The target is a bacterial DNA-binding domain of the excisionase family. The site on it combines a largely hydrophobic helical surface with the C-terminal tail.

Target sequence: MFDCYDTLITPEEVADMLGCGMNTTYKLLKSGKIKAMRIGQSWRIPKRAVQEYIIQESHLKSVGW

Starting nanobody: QVQLQESGGGLVQPGSSLRLSCAASGFDIERSFMHWVRQAPGKGPEWVSIIHGKLDVTNYATSVKGRFSISRDNPSKTLYLQMNSLRPEDSAVYYCARIKSFLDLLGYDRAEYDYRGQGTQVTVSS

Co-folded model of the target and the binder:
């Protein structure tokens, strides 16, 4: 069960950790790319789901200097 | 003002290990996506590893996975790269770098801003 093994974080915490705004954060959550659950008006976001998303996406595009 | 300074490079034999350090100041390293990037002569920059302290996330380029390990020490604001089983193809200038937003890496535009240190030379030669 996610609740037994995962720390839950808020959309505001996700935005802070990713360095993006709240509109972008909600679009990302609604996209389903982060395995989070919406229950009523709140989001249940396992920290692990955000970690897995970053791991999957961290090599998608290089950034030059 | 953001400052990054790499150290710990050197001339070593194949199969050796080195630990690189990156001293950071002027920002909260724990809340940033931090990278190790390397650049060999005549080549473009190559991503080596990424870490985010608050998310407890690390990842590696395929060419170094299993040999290199990224870590951090938040109180001292220091990023590390442990490089084991070094090969001649690992020879490069190694930079630590900050990317403000992960989502900027997924877009078509460049990252919002990039900071890097002056680099530290690693040379692996028999």

All structures and outcomes here are computed, and none is measured. Numbering is sequential along each chain, not by an antibody scheme.

At the start, the binder's CDR loops cover target Met17, Leu18 and the helix around Ile54, while its framework meets Trp65 in the target's tail. Each candidate mutates the reference, meaning the best binder so far, and is carried forward only if it improves on it.

What do F33P in CDR1 and L105E in CDR3 do together?

Result: The predicted effect is strongly negative, and no reliable complex emerges. Binder Phe33 lies against target Leu18 and Ile54, while binder Leu105 has no stable partner. Losing the ring is a plausible cause, but the mutations are not separated.

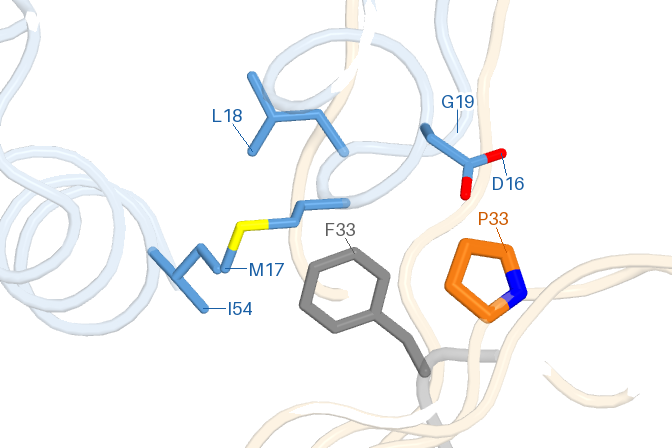
F33P near target Leu18 and Ile54, with the old side chain gray, the new orange and target residues blue. Here and below, any dashes link polar atoms that lie close in one sampled model; a bond that most other predictions lack is treated as absent in the text.

How does V57A in CDR2 fare?

Result: It gives a poorer predicted binder, whose placement is uncertain. Valine rests on target Gln51 and Ile54, and alanine is probably too small to cover them.

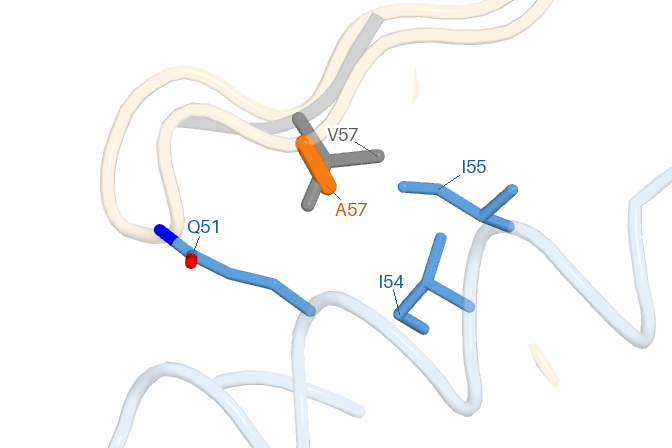
V57A beside target Gln51, Ile54 and Ile55.

What follows from L105V in CDR3?

Result: The predicted effect is neutral. Neither side chain holds a lasting contact with the target, which may explain the tolerance.

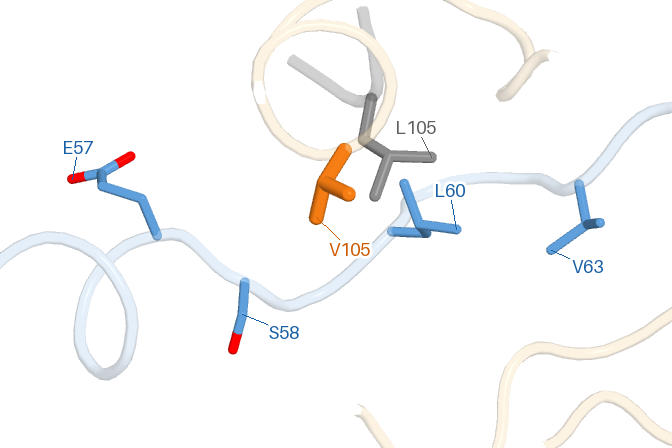
L105V with target Glu57, Ser58, Leu60 and Val63.

What does A111I in CDR3 do?

Result: The predicted effect is positive, and this candidate becomes the reference. Alanine only grazes target Val63, whereas isoleucine presses against Lys61 and Val63 and forms a backbone hydrogen bond with Ser62. The larger hydrophobic group seems to seat the tail against CDR3.

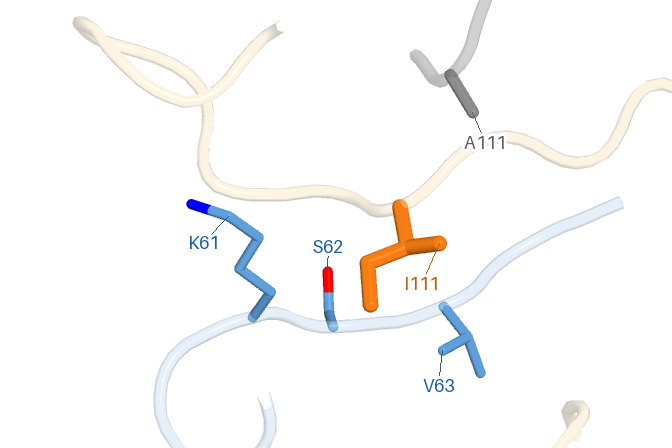
A111I by target Lys61, Ser62 and Val63, with the old binder laid onto the new pose.

What about L55M in CDR2 with D109S in CDR3?

Result: This is a much poorer predicted binder. Methionine keeps leucine's contacts and adds target Ile54, but serine loses the backbone-to-backbone bond with target Ser62. Binder His52 also loses its hydrogen bond to target Met17. These losses may outweigh the added packing, and either mutation could be responsible.

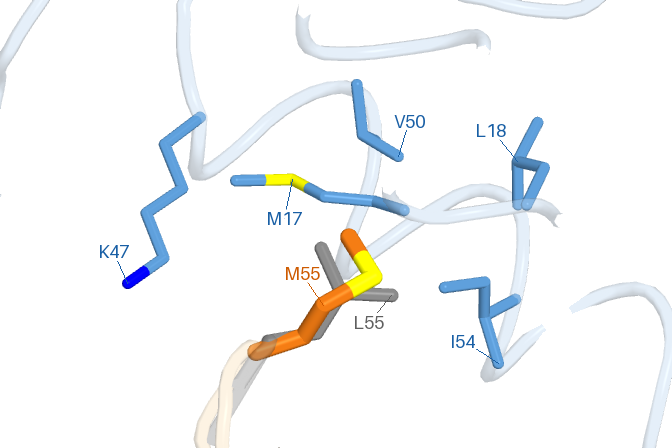
L55M among target Met17, Val50 and Ile54.

How does Y113W in CDR3 compare?

Result: Its predicted effect is strongly negative. Like tyrosine, tryptophan contacts target Val63 and Trp65, and it adds a hydrogen bond to Gly64. However, binder Asp109 loses its bonds to target Ser62, suggesting that the larger ring shifts the tail.

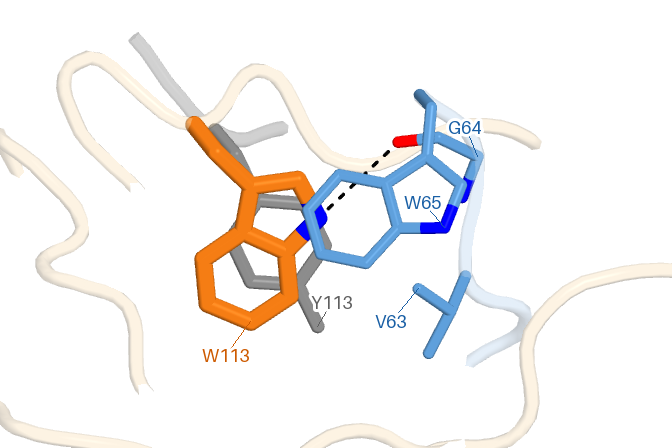
Y113W against target Val63, Gly64 and Trp65.

What happens with L105H and Y113F, both in CDR3?

Result: The predicted effect is negative. Phenylalanine retains target Val63 and Trp65, while histidine gives up leucine's faint contact with target Lys33 and Lys61. Neighboring contacts along the tail rearrange, with gains and losses that point to no clear cause.

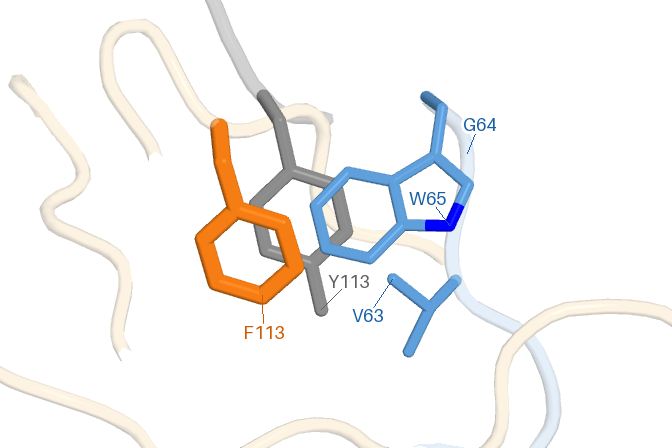
Y113F beside target Val63, Gly64 and Trp65.

How do F33Y in CDR1 and R110N in CDR3 fare?

Result: They make a far poorer predicted binder, with no dependable pose. Tyrosine would bring a hydroxyl toward hydrophobic target Leu18 and Ile54, and asparagine may not reach target Val63 as arginine does. Either could matter.

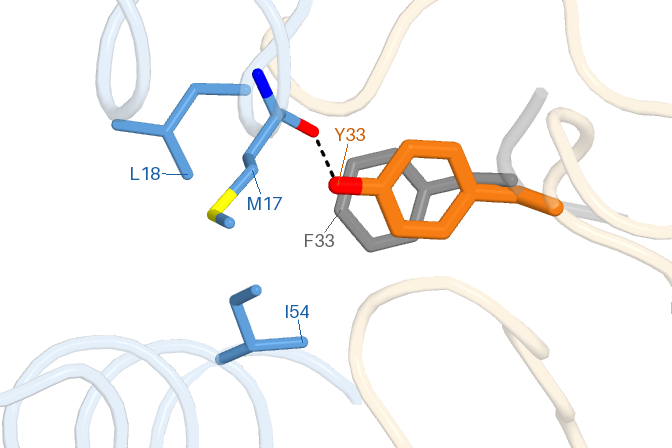
F33Y near target Met17, Leu18 and Ile54.

What comes of K54D and L55F in CDR2?

Result: The predicted effect is strongly negative. Aspartate keeps the backbone bond to target Lys47, but phenylalanine loses leucine's contact with target Val50. The salt bridge from binder Arg31 to target Asp16 disappears, as does binder His52's bond to target Met17. The reversed charge, the bulky ring or both may displace these loops.

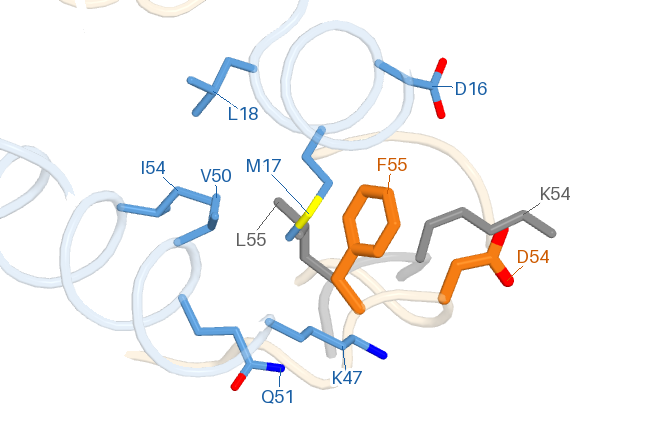
K54D and L55F with target Asp16, Met17, Lys47 and Val50.

What does F102R in CDR3 do?

Result: It yields a poorer predicted binder. The ring lies on target Tyr53, Ile54 and Glu57, whereas arginine merely brushes Gly19. A flexible, charged side chain probably covers this mostly nonpolar patch badly.

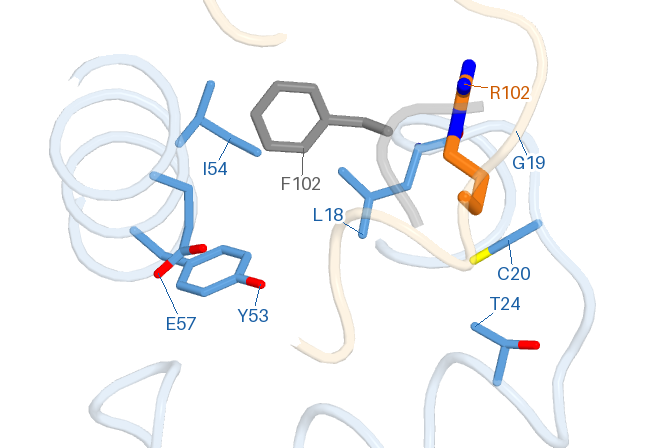
F102R near target Gly19, Tyr53, Ile54 and Glu57.

What about G107Q with I111N in CDR3?

Result: The predicted effect is negative. Glutamine skims target Thr24, where glycine has no regular contact. Asparagine touches target Ser62 but loses isoleucine's backbone bond and its packing against Lys61 and Val63. This fits a hydrophobic preference at binder position 111, though replacing glycine may also contribute.

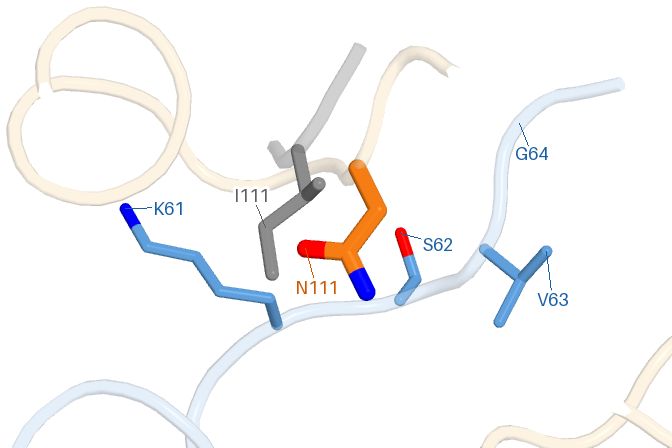
I111N alongside target Lys61, Ser62 and Val63.

How do V57Y and N59Q in CDR2 compare?

Result: The candidate is a much poorer predicted binder and cannot be placed reliably. In the reference, valine fits against target Gln51, Ile54 and Ile55, and asparagine hydrogen-bonds to Ile55, Ser58 and His59. Larger residues may not fit so close to this helix.

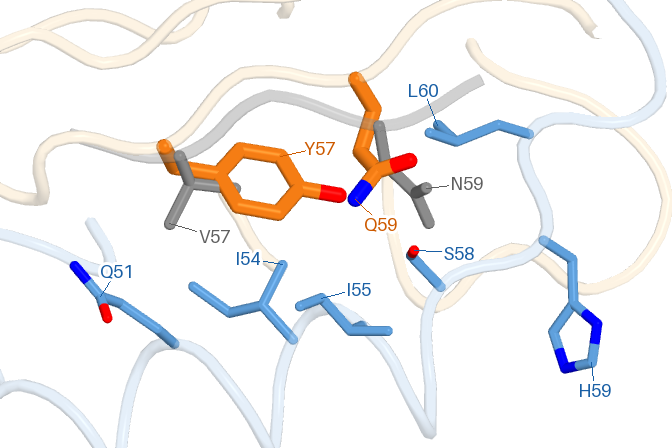
V57Y and N59Q along target Gln51, Ile55, Ser58 and His59.

What follows from F33L in CDR1?

Result: Predicted binding is about unchanged. Leucine keeps target Ile54 but loses Leu18, while binder Arg31 engages target Asp16 and Met17 more fully, perhaps compensating. The reference keeps Phe33.

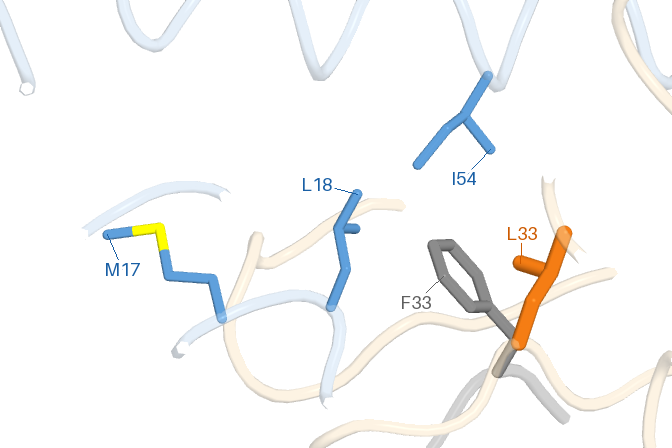
F33L beside target Met17, Leu18 and Ile54.

What do I99M and Y113F in CDR3 do together?

Result: They give a better predicted binder and join A111I in the reference. Binder position 99 has no persistent target contact before or after, and the new phenylalanine preserves contact with target Val63 and Trp65. Binder Phe102 moves from target Ile54 and Glu57 toward Leu18, Cys20 and Leu28. Indirect reshaping of CDR3 may explain the gain, but neither mutation can be credited alone.

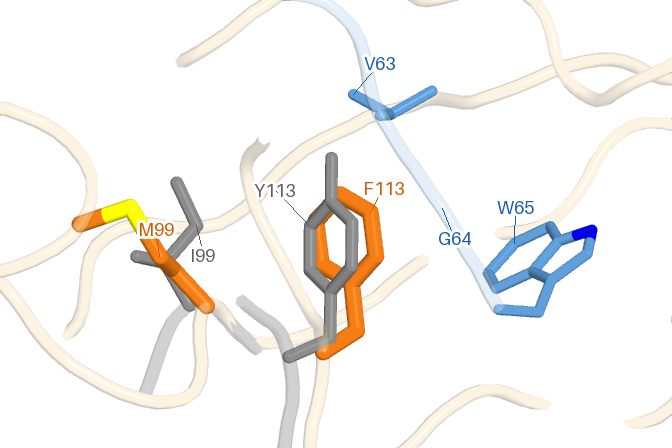
Y113F and I99M with target Val63, Gly64 and Trp65.

How does L105I in CDR3 fare?

Result: The predicted effect is negative. In this reference, leucine touches target Glu57 and bonds through its backbone to Tyr53. Isoleucine keeps Glu57 but bonds to target Lys61 instead, and binder Phe102 leaves target Cys20 and Leu28. The loop's present arrangement may be more sensitive, since the similarly branched valine is tolerated in the starting design.

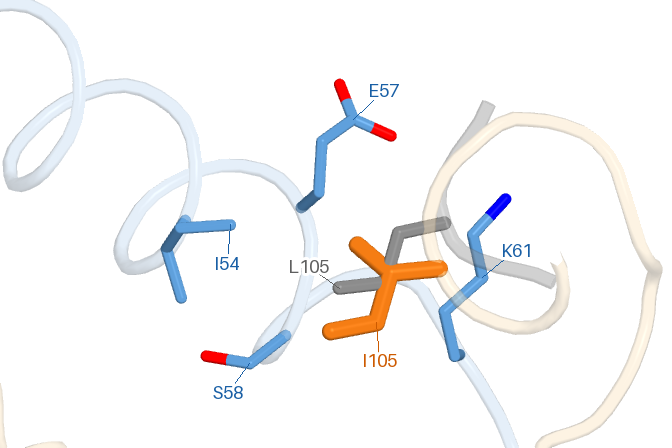
L105I near target Ile54, Glu57 and Lys61.

What happens with K54L in CDR2 and L106V in CDR3?

Result: The predicted effect is positive, and both enter the reference. Binder position 54 keeps its backbone bond to target Lys47, and position 106 still touches target Leu28. The contacts do not explain the improvement.

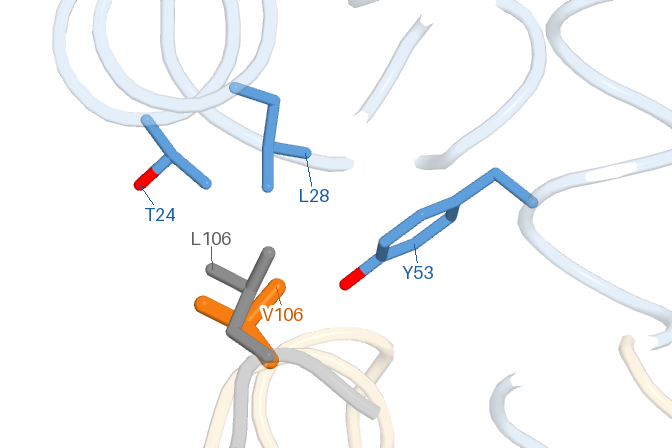
L106V by target Thr24, Leu28 and Tyr53.

What comes of F102V and Y108G in CDR3?

Result: This is a far poorer predicted binder. Phenylalanine nestles among target Leu18, Cys20, Leu28 and Tyr53, a patch valine scarcely reaches. Glycine replaces tyrosine's glancing contact with target Lys61 with a backbone bond. Lost packing is a likely cause, although glycine could also loosen the loop.

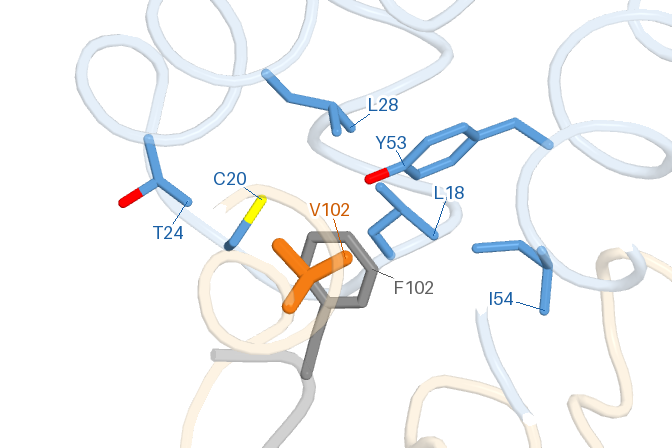
F102V among target Leu18, Cys20, Leu28 and Tyr53.

The best design overall carries K54L, I99M, L106V, A111I and Y113F. It is a far better predicted binder than the start, with a confidently modelled interface.

Final sequence: QVQLQESGGGLVQPGSSLRLSCAASGFDIERSFMHWVRQAPGKGPEWVSIIHGLLDVTNYATSVKGRFSISRDNPSKTLYLQMNSLRPEDSAVYYCARMKSFLDLVGYDRIEFDYRGQGTQVTVSS

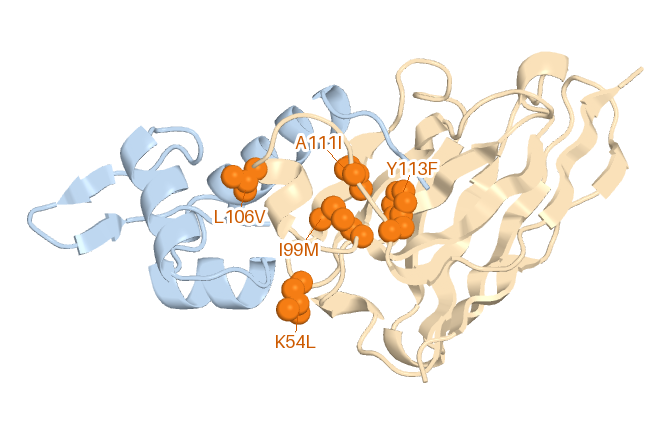
The final complex, with the target pale blue, the binder pale orange and side chains differing from the start as orange spheres.

Against this target, the predictions favor hydrophobic coverage of the helices together with a hold on the tail. On the helices, they favor an aromatic ring at binder position 102, phenylalanine or leucine at 33, and a close-fitting CDR2 with Leu55, Val57 and hydrogen-bonding Asn59. At the tail, they favor isoleucine at binder position 111, phenylalanine or tyrosine at 113, and preserving both binder Asp109's backbone bond to target Ser62 and the framework packing around target Trp65. In the binder, Met99 with Phe113, and Leu54 with Val106, are supported only as pairs, and Leu105 is best retained.

The predictions disfavor arginine at binder position 102, alanine at 57 and tryptophan at 113. Less certainly, because the mutations come in pairs, they argue against proline or tyrosine at 33, bulkier residues along CDR2, a small residue at 102 and a polar one at 111.